Designing a minibinder against a Sphingobacterium response regulator

The site on this target, a response regulator transcription factor from Sphingobacterium, poses a mixed chemical problem. Nonpolar helical side chains lie between basic and acidic residues, with loops alongside, so a binder has to cover a greasy surface while accommodating the charges around it.

Target sequence, possibly one domain of the protein: MEKVNIAIISNVRKLRCAYRILFDQDAQSPARIVLEGPSIETFGGKIDSLGKIDFLFLDYRLVLNNTALFFSLLNDYFPRTPIFLIVDKQHFKEAQRCTNYIKAFLSTDLHPAQLFSSIRETAKCHSYF

Starting binder, 90 residues: MSLDELMEKYYEKAFEEETAKYIKKKKSKKKKESKESFIHQFILHDSDEIIEKVRKRMKKKFPEVDDEEIDEYFDFTIKLLKKLAEELYK

Predicted starting complex, target first:
């Protein structure tokens, strides 16, 4: 199975590093991180040159204040790209306002094996659409 | 020795000391999982304890240093955290 290409947007450097280690170095990883940065603007000139992005991992911190506007902007950069919203347990209720814009919540407490399974299942469904 | 060199040397020493304390405290049974899975979870959830202790020691030793200057050690810090997680995994 070909690995899926993930873009990750988070203003938290530690979070981006943790996911890069997991996806790029674990032999069982179904994915690779092909873009990462602290904001959407980081990718403005790069998207056309980088090829296909299969999934977007988005930090909840970036969308809480202007939720609808942010997701509208995001759709301009990544049209029809499934979004997984990264969120910790303590902020899950607050992040619920994003439910209708995203494919799923990605809890930071989710075990990596379960995350890998979720990515594989989403990739099967996405390829039909 | 320049101030920057003194700060870097002190940061490294403080980090080594706090990791040594952390290792002594963390004698527990480990579930089997990949090394990369363990490192991922360690960096996401457990590393803040060490980072904050080192930050406090830096500010005490160098009263005029600010958080932005300390945050310049991020790449170095990630390397050390990865090594620590690898040690804890075994």
């Amino acid at each position: 199975m070909e690995k899926v290409n993930i873009a990750i947007i988070s203003n938290v450097r530690k979070l981006r590093c943790a996911y890069r280690i997991l996806f790029d170095q674990d032999a069982q990883s179904p994915a690779r991180i092909v873009l990462e940065g602290p904001s959407i603007e980081t990718f403005g000139g790069k998207i056309d040159s980088l090829g296909k992005i299969d999934f977007l991992f988005l930090d909840y911190r970036l969308v809480l204040n202007n939720t609808a506007l942010f997701f509208s902007l995001l759709n301009d950069y990544f049209p029809r790209t499934p979004i997984f919203l990264i969120v910790d347990k303590q902020h899950f209720k607050e992040a619920q306002r994003c439910t209708n814009y995203i494919k799923a919540f990605l809890s930071t407490d989710l075990h990596p094996a379960q995350l890998f399974s979720s990515i594989r299942e989403t990739a099967k469904c996405h390829s039909y659409f | 020795m320049s101030l920057d060199e003194l700060m870097e040397k002190y940061y490294e020493k403080a980090f080594e000391e706090e990791t040594a304390k952390y290792i002594k405290k963390k004698k527990s049974k480990k579930k089997k999982e990949s090394k990369e899975s363990f490192i991922h979870q360690f960096i996401l959830h457990d590393s803040d304890e060490i980072i904050e202790k080192v930050r406090k020691r830096m500010k005490k030793k160098f009263p005029e240093v600010d958080d932005e200057e300390i945050d310049e050690y991020f790449d170095f810090t990630i390397k050390l955290l990865k090594k620590l997680a690898e040690e804890l995994y075994k």

Nothing here is measured in a lab: structures and outcomes alike are computed predictions. The binder meets the site with its helices 2 and 3 and the loop before helix 2. Each variant is made from the current lead and compared with it, beginning with the starting design. Residues belong to the binder unless identified as the target's.

The first variant combines Ser34→Thr, Ile43→Lys and Phe74→Leu. Ser34, in the loop, hydrogen-bonds to target Asp26. Ile43 on helix 2 rests against target Lys14 and Ala18, and Phe74 on helix 3 covers target Arg13, Lys14 and Cys17. The modelled interface deteriorates sharply, leaving no reliable pose. A lysine beside the target's Lys14 may be repelled, and leucine offers less surface than phenylalanine, but their effects cannot be separated.

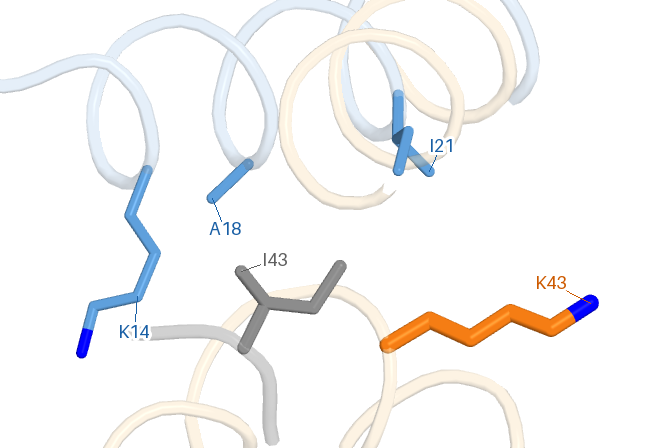
Ile43→Lys overlaid on the lead's pose near target Lys14, Ala18 and Ile21, with the old side chain gray, the new one orange and target residues blue. These views use one predicted model apiece and draw its polar contacts as dashes; the text goes by what most predictions agree on, which may be fewer bonds.

Next come Ser34→Leu, Glu36→Ile and Asp75→Ser. Besides the Ser34 hydrogen bond, these affect Glu36 on helix 2, which touches target Gln25 and the like-charged Asp26, and Asp75 on helix 3, which grazes target Arg13. The variant ranks far worse and has no dependable placement. Any relief of charge repulsion may be outweighed by losing polar partners for the target's Asp26 and Arg13.

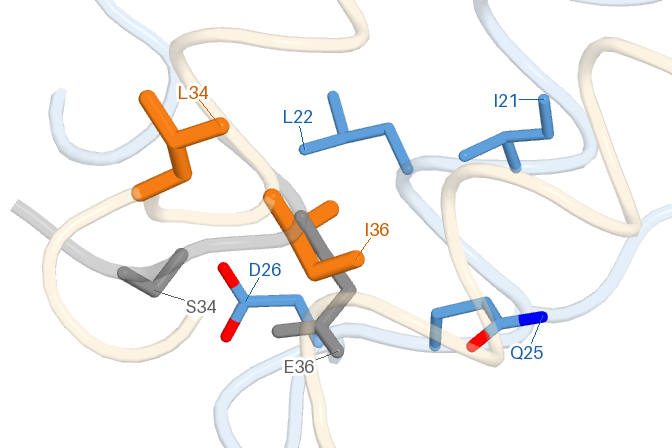
Glu36→Ile and Ser34→Leu with target Ile21, Leu22, Gln25 and Asp26.

Ser37→Ile and Ile43→Trp enlarge helix 2 residues that contact target Pro112 and the target's Lys14 and Ala18, respectively. By the model, this variant is less likely to bind. Ile37 keeps its proline contact. Trp43 hydrogen-bonds to the backbone of target Lys14 and reaches target Ile21, and Asp48 now leans on that lysine, but Leu44 loses target Leu15. The large ring may disturb neighboring packing.

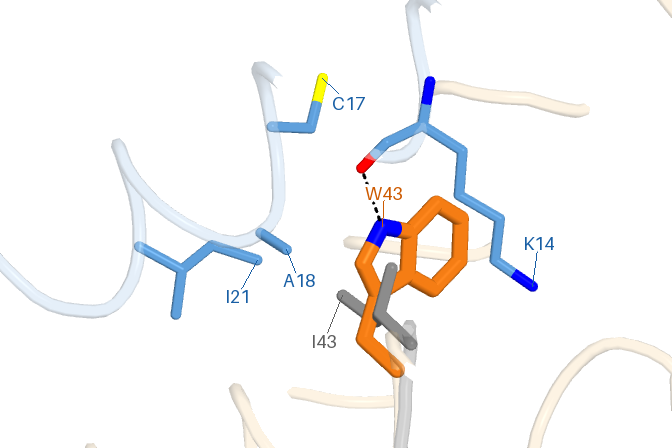
Ile43→Trp with target Lys14, Cys17, Ala18 and Ile21.

Ser34→Met and Phe74→Trp replace the hydroxyl bonded to target Asp26 and the ring lying across target Arg13, Lys14 and Cys17. The pair is predicted to destabilize the complex severely, and no convincing pose emerges. Methionine cannot supply the hydroxyl's bond, and tryptophan may be too broad for the space.

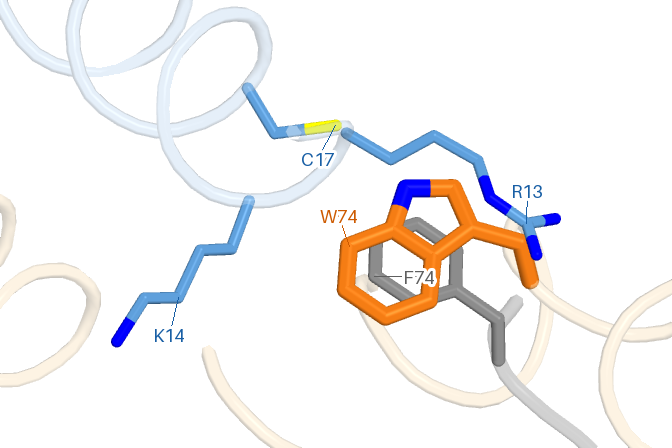
Phe74→Trp with target Arg13, Lys14 and Cys17.

Glu36→Lys, His40→Val and Gln41→Tyr all fall on helix 2. Glu36 sits by target Gln25 and Asp26, and Gln41 touches target Pro112. His40 contacts target Ala18, Tyr19 and Leu22 and hydrogen-bonds to the alanine's backbone. The result ranks far worse, with its position on the target uncertain. Lysine should suit the nearby acid, but small, branched valine may leave the histidine's space unfilled.

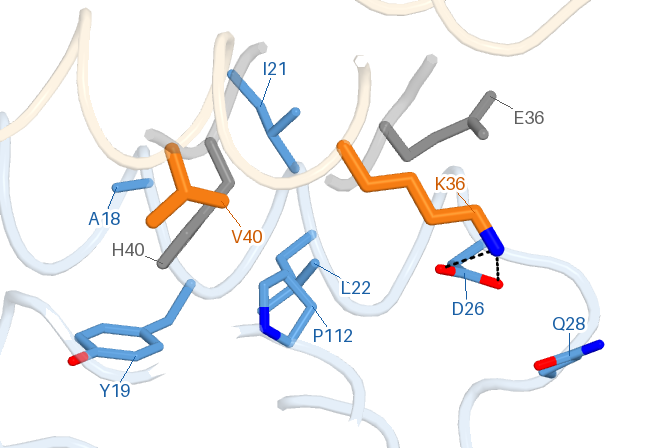
His40→Val and Glu36→Lys with target Ala18, Tyr19, Ile21, Leu22, Asp26 and Pro112.

Another variant carries Leu44→Met, Asp48→Pro and Lys82→Arg. On helix 2, Leu44 nestles against target Leu15, Ala18 and Thr108, and Asp48 forms a salt bridge with target Lys14. Lys82 on helix 3 hydrogen-bonds to target Gln25. Binding becomes much less likely by the model, which settles on no pose. Proline is a plausible cause, since it removes the charge and can break a helix.

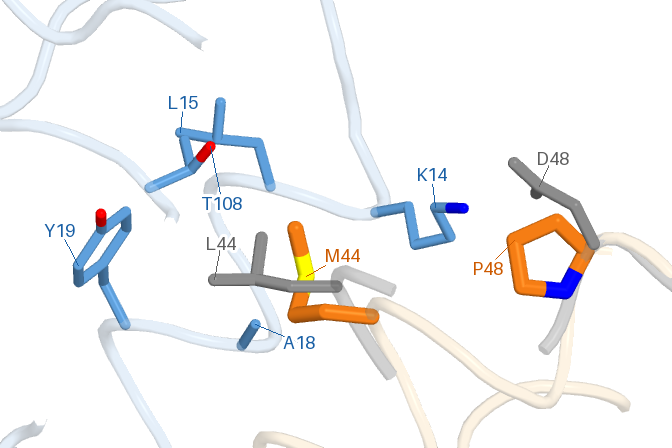
Leu44→Met and Asp48→Pro overlaid on the lead's pose, with target Lys14, Leu15, Ala18, Tyr19 and Thr108.

His40→Leu and Leu44→Trp alter residues one turn apart that share target Ala18, the first also touching target Tyr19 and Leu22, the second target Leu15 and Thr108. The modelled interface deteriorates badly and cannot be placed reliably. Position 40 loses its ring and hydrogen bond, while tryptophan may overfill position 44.

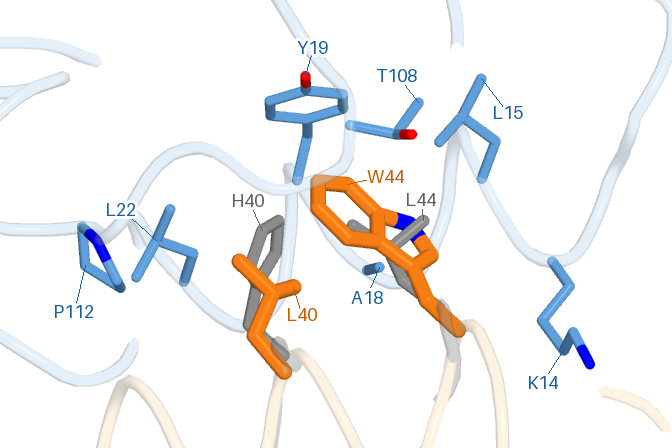
Leu44→Trp and His40→Leu with target Lys14, Leu15, Ala18, Tyr19, Leu22, Thr108 and Pro112.

His40→Trp is paired with Asp75→Thr, changing the ring against target Ala18, Tyr19 and Leu22 and the acid at the edge of target Arg13. This variant ranks far below the current lead, without a trustworthy pose. The larger ring may not settle in these surroundings, or the acid may matter more than its light contact suggests.

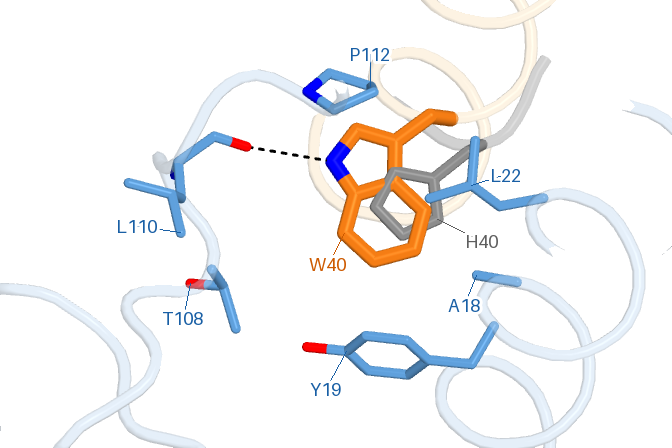
His40→Trp with target Ala18, Tyr19, Leu22, Thr108, Leu110 and Pro112.

Ser37→Glu, Leu44→Asp and Ile78→Val follow. Ser37 touches target Pro112, Leu44 lies on target Leu15, Ala18 and Thr108, and Ile78 on helix 3 meets target Cys17. The prediction is a strongly destabilized complex with no clear arrangement. Burying aspartate against a largely nonpolar patch is probably costly, though the other mutations may contribute.

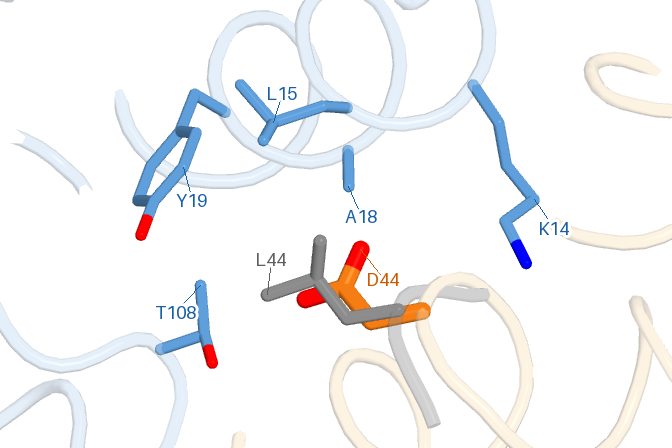
Leu44→Asp overlaid on the lead's pose, with target Lys14, Leu15, Ala18, Tyr19 and Thr108.

Ser34→Thr now comes with Ile43→Leu, at the residues that bond to target Asp26 and rest on target Lys14 and Ala18. The modelled interface improves greatly, and this variant becomes the current lead, carrying both mutations forward. Thr34 keeps the hydrogen bond, Leu43 lies against target Cys17 and Ala18, and Leu44 gains target Tyr19. Leucine favors helices and branches farther from the backbone, which may seat helix 2 better. Neither mutation is tested alone, so the credit is shared.

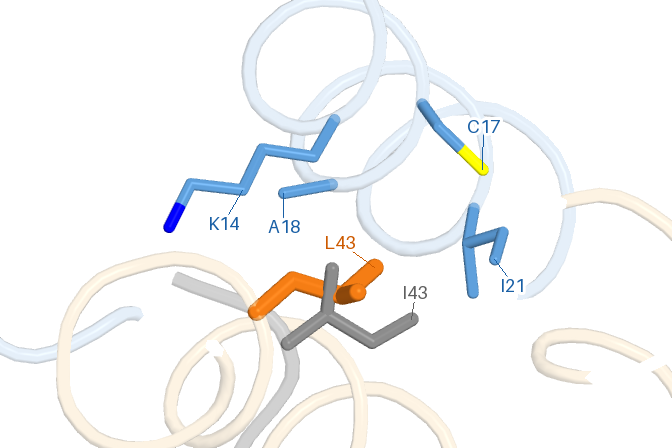
Ile43→Leu with target Lys14, Cys17, Ala18 and Ile21.

Gln41→Met and Leu43→Phe change the contact with target Pro112 and the one with target Cys17 and Ala18. The variant ranks worse. Both replacements keep those partners, Phe43 adds target Ile21 and a backbone hydrogen bond to target Lys14, and Ile51 reaches that lysine too. However, Glu36 loses target Ile21 and Leu44 loses target Tyr19. As with tryptophan, a ring at 43 may gain contacts at its neighbors' expense.

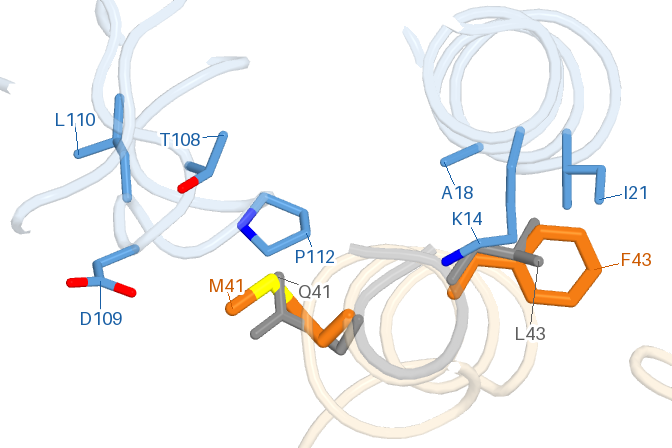
Leu43→Phe and Gln41→Met with target Lys14, Ala18, Ile21, Thr108 and Pro112.

Ser37→Arg and Phe74→Lys put positive charges where the lead touches target Pro112 and covers target Arg13, Lys14 and Cys17. By the model, binding is far less likely. Arg37 retains the proline and forms a salt bridge with target Asp26, but Lys74 holds no lasting contact. Leu43 picks up target Lys14, Asp75 and Ile78 meet target Arg13, and Leu44 loses target Thr108. The new salt bridge apparently cannot offset trading a ring for a cation beside basic residues.

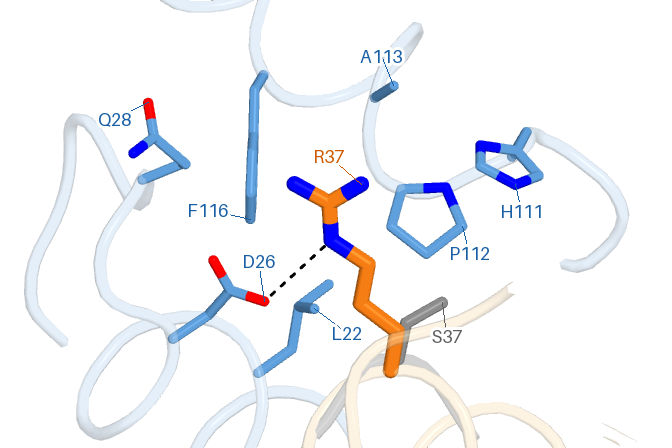
Ser37→Arg with target Leu22, Asp26, His111 and Pro112.

Leu43→Glu and Ile78→Asn replace nonpolar side chains that both touch target Cys17, with Leu43 also on target Ala18. The modelled interface deteriorates steeply, and no pose is credible. Although glutamate could in principle pair with target Lys14, this patch probably offers polar groups too little in return for shedding water.

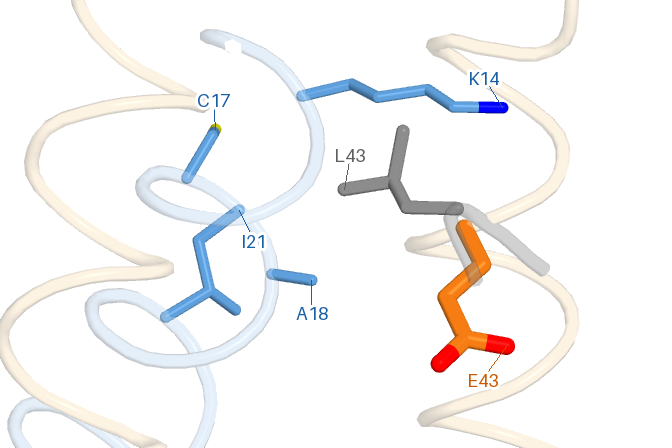
Leu43→Glu overlaid on the lead's pose, with target Lys14, Cys17, Ala18 and Ile21.

Lys35→Pro, His40→Trp and Glu69→Gln are tried together. Lys35, at the start of helix 2, and Glu69, on helix 3, have no regular target contact, while His40 sits on target Ala18, Tyr19 and Leu22. The combination is predicted to stabilize the complex, and all three mutations pass into the new lead. Trp40 gives up the histidine's backbone hydrogen bond but extends to target Thr108 and Pro112. Glu33 gains a hydrogen bond to target His111 and Lys82 meets target Ile21, while Leu43 loses target Cys17 and Leu44 loses target Tyr19.

The ring may help by bridging the target's helix and loop, and proline may steady the start of helix 2 without touching the target. Since tryptophan fared badly alongside Asp75→Thr in the starting design, any benefit seems to depend on the accompanying residues.

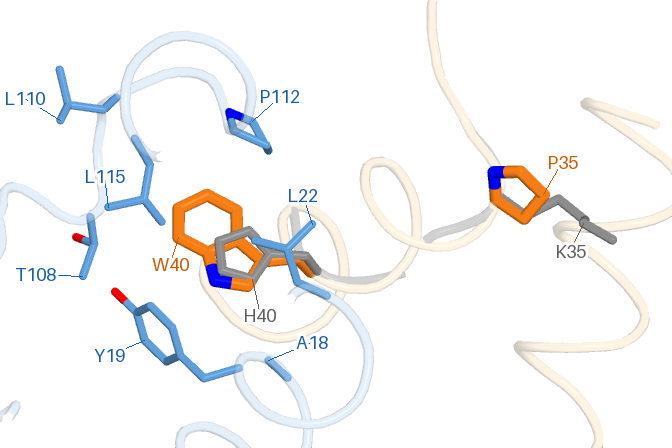
His40→Trp and Lys35→Pro with target Ala18, Tyr19, Leu22, Thr108, Pro112 and Leu115.

The next variant has Glu36→Pro, Thr77→Val and Ile78→Val. Glu36 now spans target Ile21, Leu22, Gln25 and Asp26, Thr77 on helix 3 has no persistent contact, and Ile78 touches target Cys17. It ranks below the current lead. Pro36 and Val78 keep their partners and Val77 gains none, but Thr34 stops packing against target Asp26. Despite removing a like-charge pairing, a second consecutive proline may shift the adjoining loop.

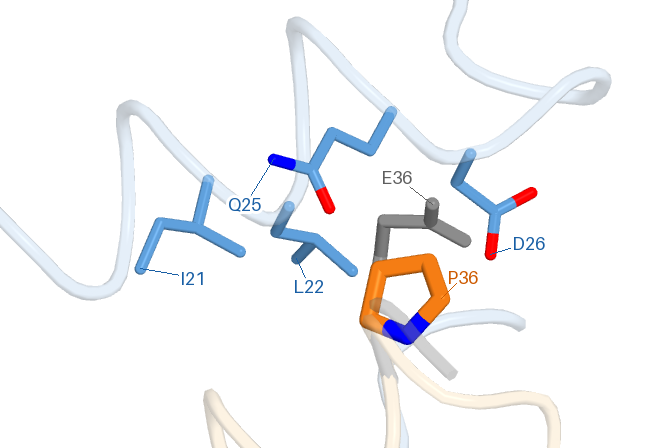
Glu36→Pro with target Ile21, Leu22, Gln25 and Asp26.

Gln41→Tyr and Asp48→Trp substitute aromatic rings for the contact with target Pro112 and the salt bridge with target Lys14. A large destabilization is predicted. Tyr41 finds no stable partner and Trp48 only brushes the lysine. Leu43 and Leu44 regain target Cys17 and Tyr19, but Glu33 loses target His111, Thr34 its packing with target Asp26, and Trp40 target Thr108. Losing the charge pair probably contributes to this rearrangement.

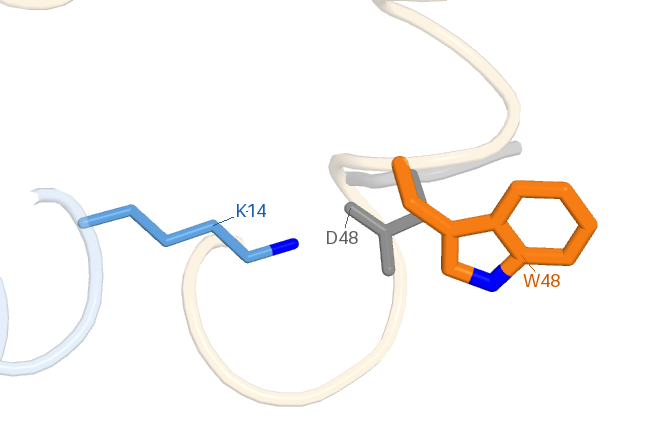
Asp48→Trp with target Lys14.

Ile78→Val returns with Lys83→Asp and Lys90→Gln. Ile78 contacts target Cys17, whereas Lys83 on helix 3 and Lys90 at the chain's end have no sustained contact. The variant ranks far worse. Val78 touches target Ile21 instead of the cysteine, and the other new residues remain unengaged. These small contact changes do not explain so large a drop.

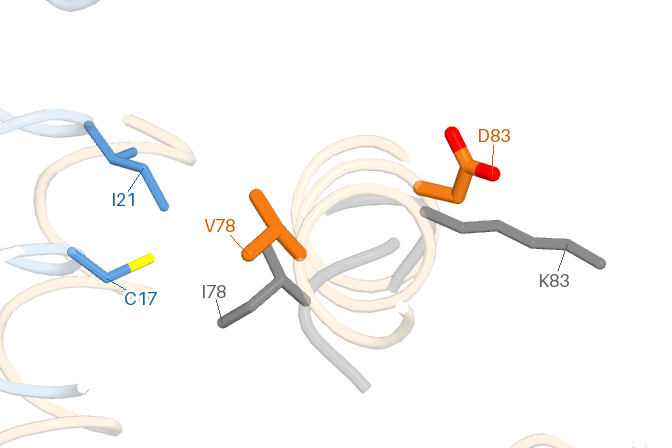
Ile78→Val and Lys83→Asp with target Cys17 and Ile21.

Glu33→Arg, Thr34→Ser and Leu43→Tyr alter the loop residues bonded to target His111 and Asp26, along with the leucine that covers target Ala18 and makes a backbone hydrogen bond to target Lys14. The model finds binding much less likely and yields no firm pose. Tyrosine fits the pattern of poorly tolerated rings at 43, though the loop's charge reversal could also matter.

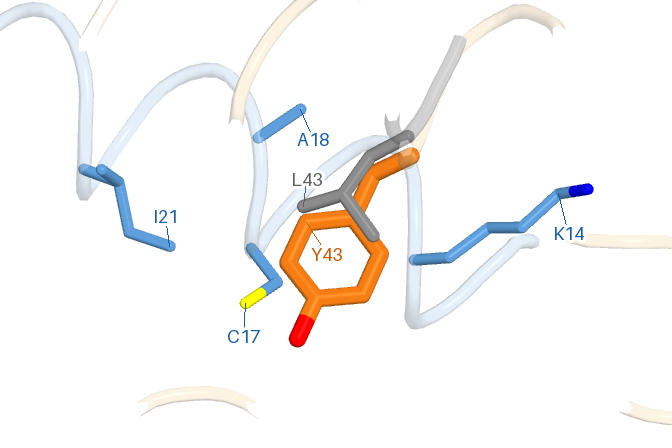
Leu43→Tyr with target Lys14, Cys17, Ala18 and Ile21.

Leu43→Phe, Phe74→Tyr and Lys82→Tyr change the residues lying on target Ala18, on target Arg13, Lys14 and Cys17, and on target Ile21, respectively. The modelled interface deteriorates drastically, with no secure placement. Added bulk on both helices may crowd the target helix they share.

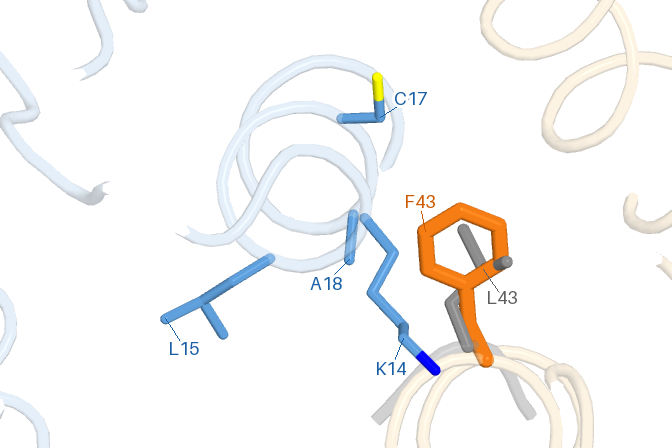
Leu43→Phe with target Lys14, Leu15, Cys17 and Ala18.

The best design overall carries Ser34→Thr, Lys35→Pro, His40→Trp, Ile43→Leu and Glu69→Gln. It ranks far better than the start, and its interface is predicted with confidence.

Final sequence: MSLDELMEKYYEKAFEEETAKYIKKKKSKKKKETPESFIWQFLLHDSDEIIEKVRKRMKKKFPEVDDEQIDEYFDFTIKLLKKLAEELYK

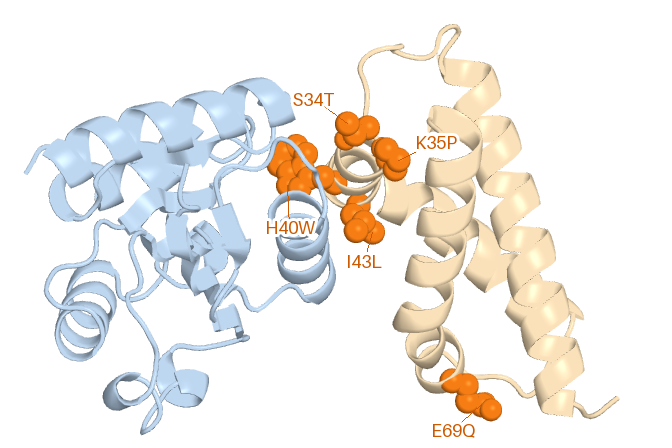
The whole final complex, with the target pale blue, the binder pale orange and side chains that differ from the start as orange spheres.

The predictions favor a nonpolar center on binder helix 2, gathered around target Ala18. That means leucine at 43, leucine at 44 against target Leu15 and Thr108, and a ring at 40, where tryptophan in the final context reaches from target Tyr19 and Leu22 to Pro112. Ile39 covers target Ile21, and helix 3 supplies Phe74 and Ile78 around target Cys17.

At the rim, they favor complementary polar groups. Asp48 and Asp75 form salt bridges with target Lys14 and Arg13. Hydrogen bonds join Thr34 to target Asp26, Glu33 to target His111, Ser47 to target Lys14, and His45 to the backbone of target Thr108.

They disfavor rings or charges at 43, small or aliphatic residues at 40, replacing Leu44 or Phe74, shortening Ile78, and removing the acids at 48 and 75. Because every variant combines mutations, these are patterns rather than isolated effects. Across them, the model favors side chains that fit without displacing their neighbors, and an added contact alone does not make a design rank better.